Client: Which surface does my nanobody cover?

Consultant: Mostly β-strands, plus nearby loops, on a PRC-barrel domain protein from Lysobacter. All structures and outcomes here are computed, so experiments could disagree.

Client: The target is: MDPQAPRLYADPRGIWRDDGAGRVHGIRWADIDGIDGYAIDVVDRKLIFVELGTVSGDSLELRTDWPGYREVATAMSVHLPGLDLDALKRLEFALPDDPPAVLWWRD

The starting nanobody is: EVQLVESGGGLVQPGGSLRLSCAASGFSIRLERMYWVRQAPGKGLEWVSEIIPFPDYTKYADSVEGRFTISRDNAKNTLYLQMNSLRPEDTAVYYCAKRNFGGSDLEDLFDSRGQGTLVTVSS

Predicted starting complex, target first:
């Protein structure tokens, strides 16, 4: 087991994932083109992923059980016009056999 | 930019072993879902194995479970596939891959992969 989970946070520039060793990977609000959500079944539990993509092909994958996710989810609803925060919350009920849910895309 | 470079392939006899390596650059494999996929001559891509981080969970195709082991060395930013008890049907070009956004079939989903390393299992 890794000794430290990545931490998620948001600021006026974007969403950031800190790996606990000083490396921060992120995505700027303006660069986000789409957001998908999906579940994966592992032995004794379900993992829920939120994947943010850009037109350039870069992406940032988040897990809903990582510290800071709730702050980031709220920030997404503030910074991304039309994003439905309730749809993000409903991901807790996603089934592993369901196709990925399209949570948001830029018009 | 994301780069993945596979190595370690070769010719082995049935029942033999090989260890494949995948050197990653442009991202940290510690936090990413990483995959091995393969393509047999004249066939489509086949998913082989996946490692899911924090904590690490490993998954395998039925055809390789019990014989193959996916692992990684986060300090070297390198993914591995240990292949034991190799069979002729394991003959393929093996690729390591990172998941692409929005892909729904194997070719689209794993477009971000290396050039591959050839494994030939022949008696």
């Amino acid at each position: 087991m890794d000794p430290q989970a990545p931490r998620l946070y948001a600021d006026p520039r974007g969403i950031w994932r800190d790996d606990g060793a000083g490396r921060v990977h992120g995505i700027r609000w303006a660069d986000i083109d789409g957001i998908d959500g999906y579940a994966i079944d592992v032995v004794d539990r379900k993992l829920i992923f939120v994947e943010l993509g850009t037109v350039s092909g870069d992406s940032l994958e988040l897990r809903t059980d990582w510290p800071g996710y709730r702050e980031v989810a709220t920030a997404m609803s503030v910074h991304l016009p039309g994003l439905d925060l309730d749809a993000l919350k409903r991901l807790e009920f996603a089934l592993p056999d369901d196709p990925p849910a399209v949570l948001w895309w830029r018009d | 930019e994301v780069q993945l470079v596979e190595s370690g392939g070769g010719l082995v006899q049935p029942g033999g072993s090989l260890r494949l390596s995948c050197a990653a650059s442009g991202f940290s494999i510690r936090l990413e879902r990483m995959y091995w996929v393969r393509q047999a001559p004249g066939k489509g891509l086949e998913w082989v194995s996946e490692i899911i981080p924090f904590p690490d969970y490993t998954k395998y195709a039925d055809s390789v479970e019990g014989r193959f082991t996916i692992s990684r060395d986060n300090a070297k930013n390198t993914l591995y596939l240990q292949m034991n008890s190799l069979r002729p049907e394991d003959t393929a070009v093996y690729y390591c891959a990172k998941r692409n956004f929005g892909g729904s079939d194997l070719e689209d989903l794993f477009d971000s992969r290396g050039q591959g390393t050839l494994v030939t299992v022949s008696s």

I number sequentially, without an antibody scheme. What is your verdict on E50K/R99S?

Consultant: Binder E50 in CDR2 grazes target I40, while R99 in CDR3 hydrogen-bonds to target Y38 and salt-bridges target E51. The prediction is unfavourable: binding goes down. No reliable pose emerges, possibly because that bridge is lost.

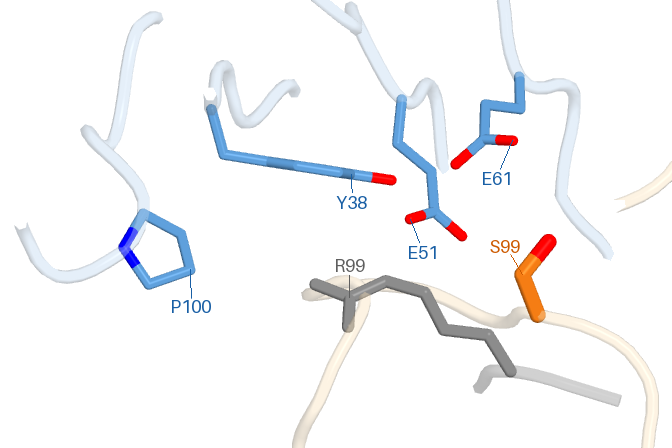
R99S near target Y38, E51 and E61, with the old side chain gray, the new orange and target residues blue. Here and below, any dashes link polar atoms that lie close in one sampled model; the text counts only contacts that most of the models share.

Client: Is S28H/F54D worth synthesizing for tighter binding?

Consultant: S28 in CDR1 brushes target R23 and H25; F54 in CDR2 rests against target D2, Q4, A5 and W66. Yes, predicted binding improves, making this the current lead. H28 meets target R23, D54 meets target P6 and keeps a backbone hydrogen bond to target R63, and binder L31 gains target W66. Aspartate may suit the nearby arginine, though either mutation could be responsible.

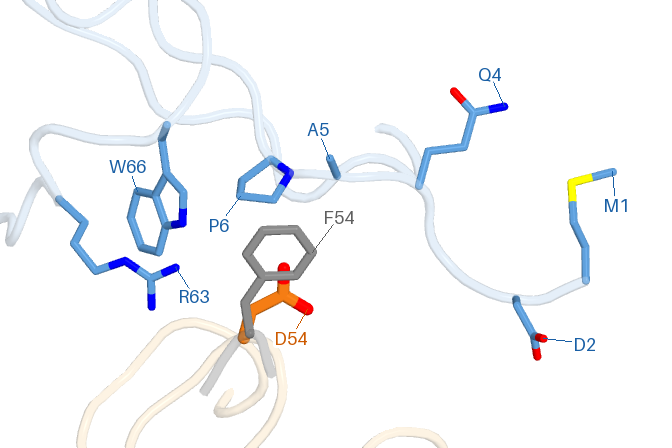
F54D near target P6, R63 and W66.

Client: Would H28E/E50M bind less well than the current lead?

Consultant: H28 leans on target R23, and E50 skims target I40. Yes, far less well in the prediction, with no dependable pose. Those modest contacts don't explain the drop.

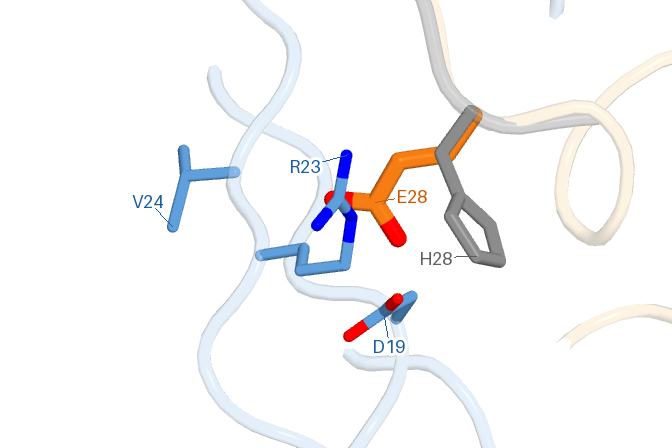
H28E overlaid on the earlier pose, near target D19 and R23.

Client: Frankly, is Y57R/K98L bad news?

Consultant: Y57 in CDR2 covers target V42 and L47; K98 in CDR3 just reaches target S59. Yes, predicted binding suffers badly. The placement is uncertain, but arginine may fit that nonpolar patch poorly.

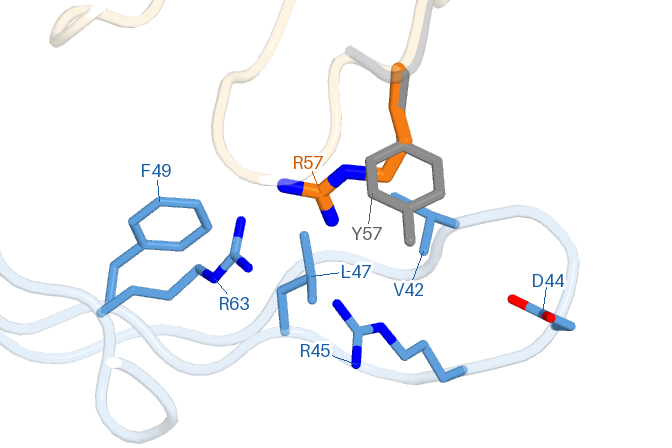
Y57R overlaid on the earlier pose, near target V42, R45 and L47.

Client: Would switching to R30D/L31W improve our hit?

Consultant: In CDR1, R30 touches target P3 and D19 and hydrogen-bonds to target Q4's backbone; L31 nestles among target P6, R17, D19 and W66. No, it is a predicted setback. D30 salt-bridges target R23, and W31 spreads over target P3 to P6 and bonds to target D19's backbone, so the contacts offer no clear explanation.

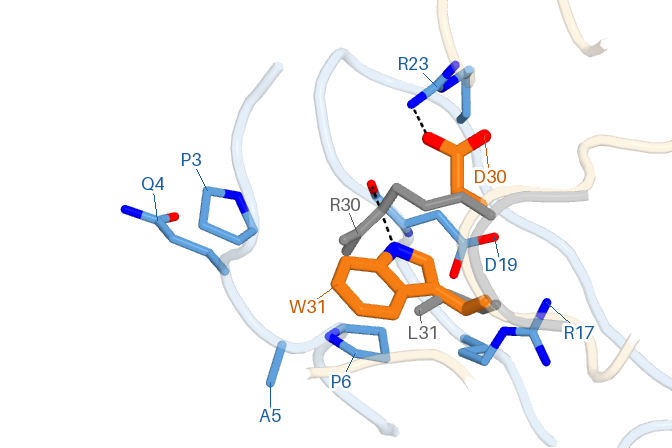
R30D/L31W near target P6, D19 and R23.

Client: How would you judge L31W/R33K?

Consultant: L31 occupies that same niche; R33 in CDR1 hydrogen-bonds to target Y38, salt-bridges target E61 and lies against target I40 and F49. Very unfavourable: computed binding falls sharply, without a trustworthy pose. W31 kept a pose in the previous step, so I suspect lysine cannot reproduce arginine's bonding.

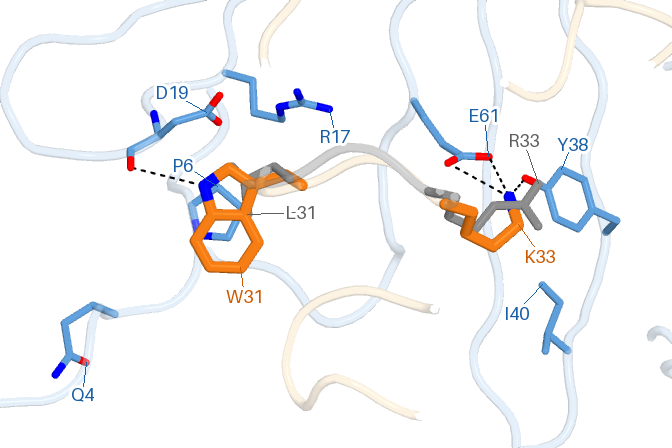
L31W/R33K near target P6, D19, Y38 and E61.

Client: Is F27N/K59Y worth making?

Consultant: F27 in CDR1 has no steady contact, and K59 in CDR2 grazes target I40 and D41. Yes, it is expected to bind better and becomes the current lead. N27 settles against target H25, while Y59 makes only glancing contact. Binder D54 and K98 gain hydrogen bonds to target W66 and S59 respectively, suggesting better-seated loops.

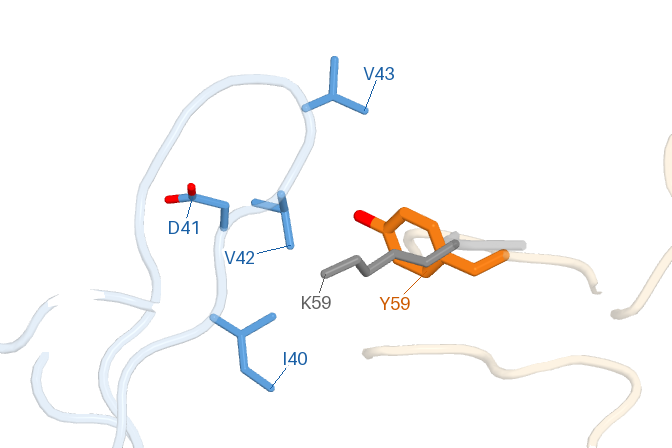
K59Y near target D41, V42 and V43.

Client: Would R99T/F101P weaken binding?

Consultant: R99 now only brushes target Y38, E51, S59 and E61. F101 in CDR3 lies across target G34 to D36 and E51 to G53, with a backbone hydrogen bond to target G57. Yes, modelled binding is far weaker, and no pose is convincing. Proline lacks both the aromatic ring and a backbone NH, which may matter here.

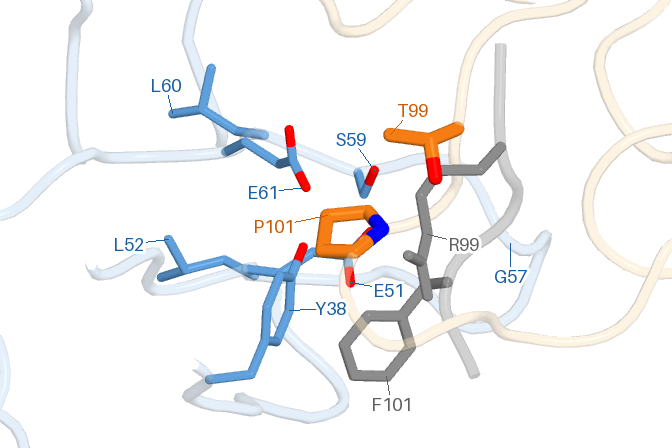
R99T/F101P overlaid on the earlier pose, near target Y38, E51 and G57.

Client: Does Y57Q/F101T spell trouble?

Consultant: Y57 now touches target V42 and V43 and hydrogen-bonds to target D44; F101 covers the strands around target G34 and G53. Yes, predicted binding suffers greatly, leaving the pose unresolved. Threonine is probably too small to cover the surface those glycines leave open.

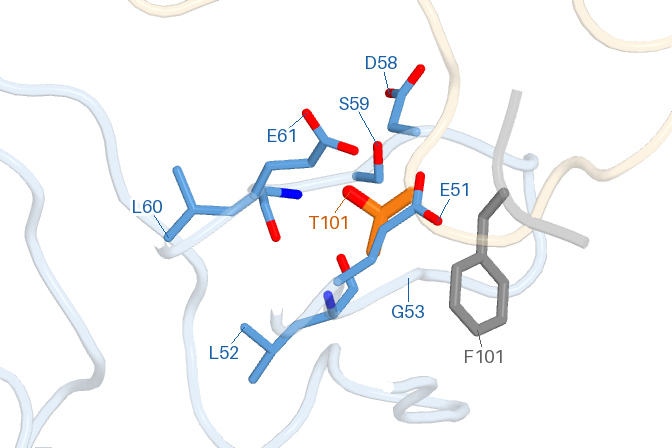
F101T overlaid on the earlier pose, near target E51, L52 and G53.

Client: Would R33W/F101Y be an upgrade?

Consultant: R33 holds target Y38, F49 and E61, and F101 sits on that glycine patch. No, it is a large computed setback with no reliable placement. Tryptophan cannot keep the salt bridge, and tyrosine's hydroxyl may not fit.

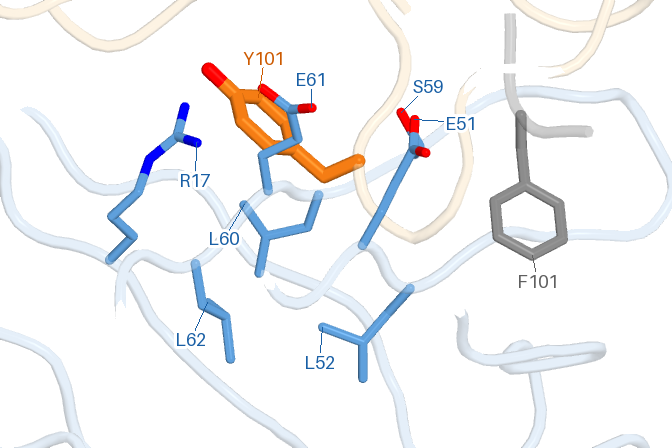
F101Y overlaid on the earlier pose, near target E51, L52 and S59.

Client: What is your verdict on L31M/Y59H?

Consultant: L31 contacts target P6, R17, D19 and W66; Y59 skims target D41 to V43. Unfavourable: predicted binding declines. H59 bonds to target D41's backbone, but M31 loses target R17 and W66. Branched leucine may fill that niche better.

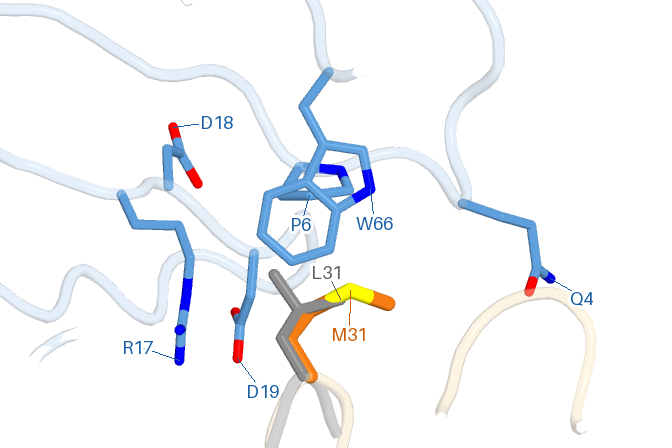
L31M near target P6, R17, D19 and W66.

Client: Should I synthesize D54I/F101H?

Consultant: D54 salt-bridges target R63, hydrogen-bonds to target W66 and touches target P6; F101 spans the glycine patch. No, it is predicted to bind far worse. I54 meets target P3 and A5 but loses the bridge and the W66 bond, while H101 retains only target E51 and G53. Both losses plausibly contribute.

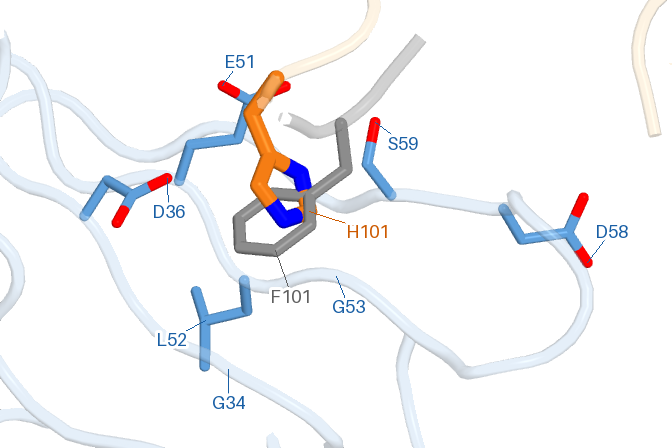
F101H near target G34, E51 and G53.

Client: Would R33L/K98P bind less well?

Consultant: R33 bonds to target Y38 and E61, and K98 to target S59. Yes, far less well by prediction, with no settled pose. Neither replacement can make those side-chain bonds, and proline may distort CDR3.

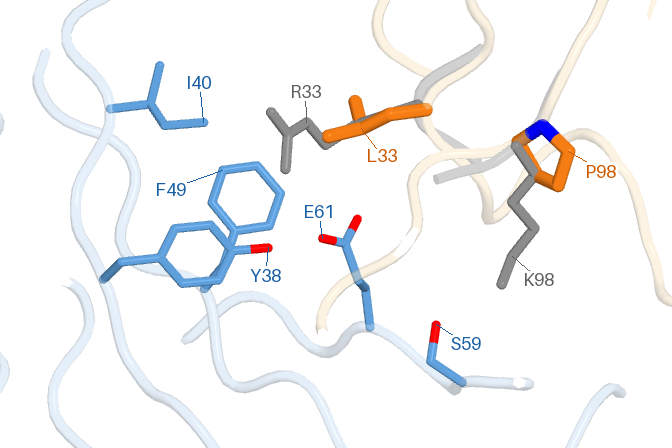
R33L/K98P overlaid on the earlier pose, near target Y38, S59 and E61.

Client: Is Y57A/Y59K bad news?

Consultant: Y57 engages target V42, V43 and D44, while Y59 lightly touches target D41 to V43. No, good news: predicted binding rises, and this becomes the current lead. A57 keeps target V42, and the restored K59 hydrogen-bonds to target D41's backbone. Binder R33 and P55 gain target I40 and R45 respectively, so less bulk may let CDR2 settle closer.

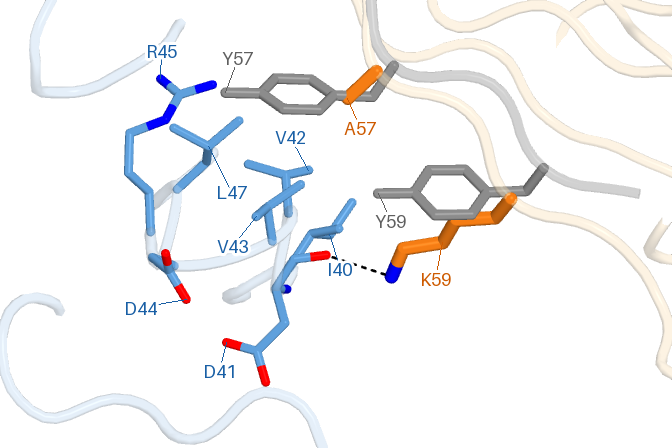
Y57A/Y59K near target D41, V42 and R45.

Client: Would adopting L31P/R33S improve our hit?

Consultant: L31 fills the niche by target P6 and W66; R33 engages target Y38, I40, F49 and E61. No, it is a major predicted setback, lacking a credible pose. Proline may bend CDR1, and serine is probably too short to reach arginine's partners.

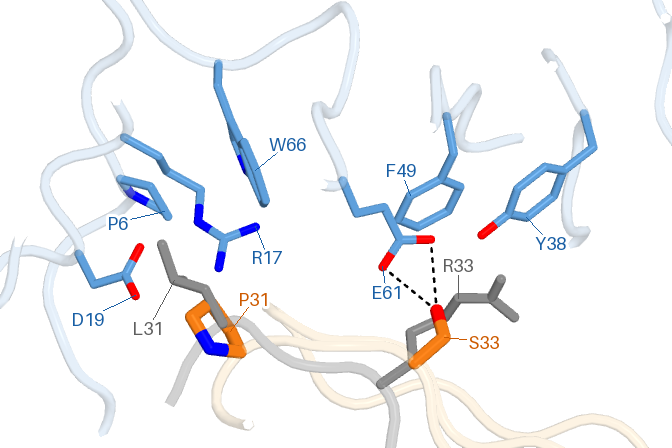
L31P/R33S near target P6, Y38, E61 and W66.

Client: How do you rate R33S/I52W?

Consultant: R33 has those same partners, and I52 in CDR2 rests on target V42. Strongly unfavourable: modelled binding drops, and the placement is unclear. The lost salt bridge is again a suspect, though tryptophan could also crowd the interface.

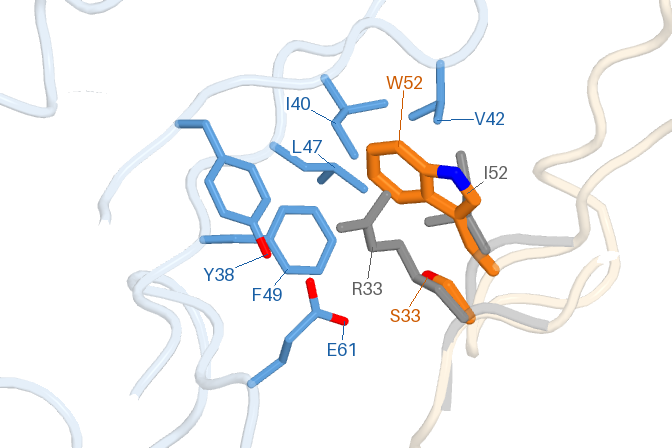
R33S/I52W overlaid on the earlier pose, near target Y38, V42 and E61.

Client: Is P53L/F101V worth ordering?

Consultant: P53 in CDR2 bonds through its backbone to target R63; F101 covers the glycine patch and target S59. No, expected binding is far worse, with no dependable pose. Leucine may loosen CDR2, and valine probably cannot replace a flat ring.

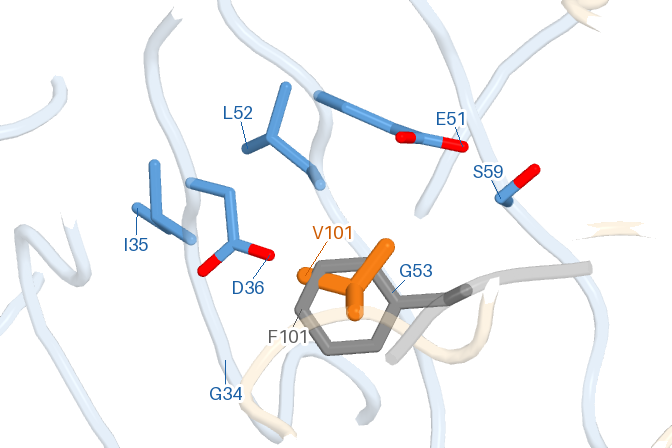
F101V near target G34, E51 and G53.

Client: Which variant ranks best overall?

Consultant: The one carrying F27N/S28H/F54D/Y57A, predicted to bind far better than the start, with a confidently modelled interface: EVQLVESGGGLVQPGGSLRLSCAASGNHIRLERMYWVRQAPGKGLEWVSEIIPDPDATKYADSVEGRFTISRDNAKNTLYLQMNSLRPEDTAVYYCAKRNFGGSDLEDLFDSRGQGTLVTVSS

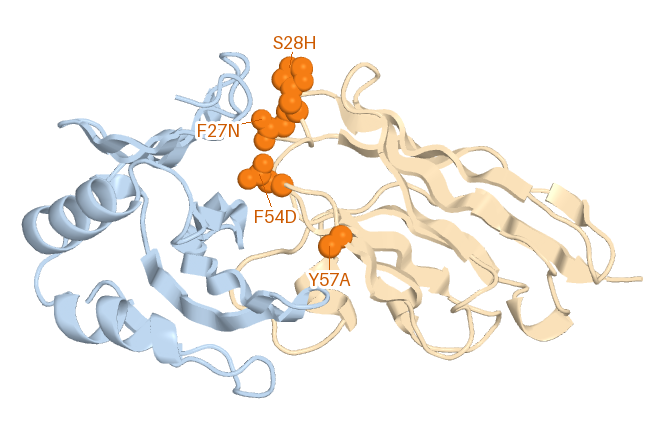
The final complex, target pale blue and binder pale orange, with side chains differing from the start as orange spheres.

Client: What does this target want from a binder?

Consultant: The predictions favor arginine at binder position 33 for target Y38 and E61, phenylalanine at 101 across the glycine patch, and leucine at 31 beside target P6 and W66. Around these, binder E32 and R99 pair with target R17 and E51, while K98 bonds to target S59.

They also favor binder N27 and H28 against target H25 and R23, D54 near target R63 and W66, and a small A57 with K59 along target D41 and V42. They argue against replacing R33 or F101, even conservatively, or changing L31. Since the mutations come in pairs, each single-position preference remains an inference.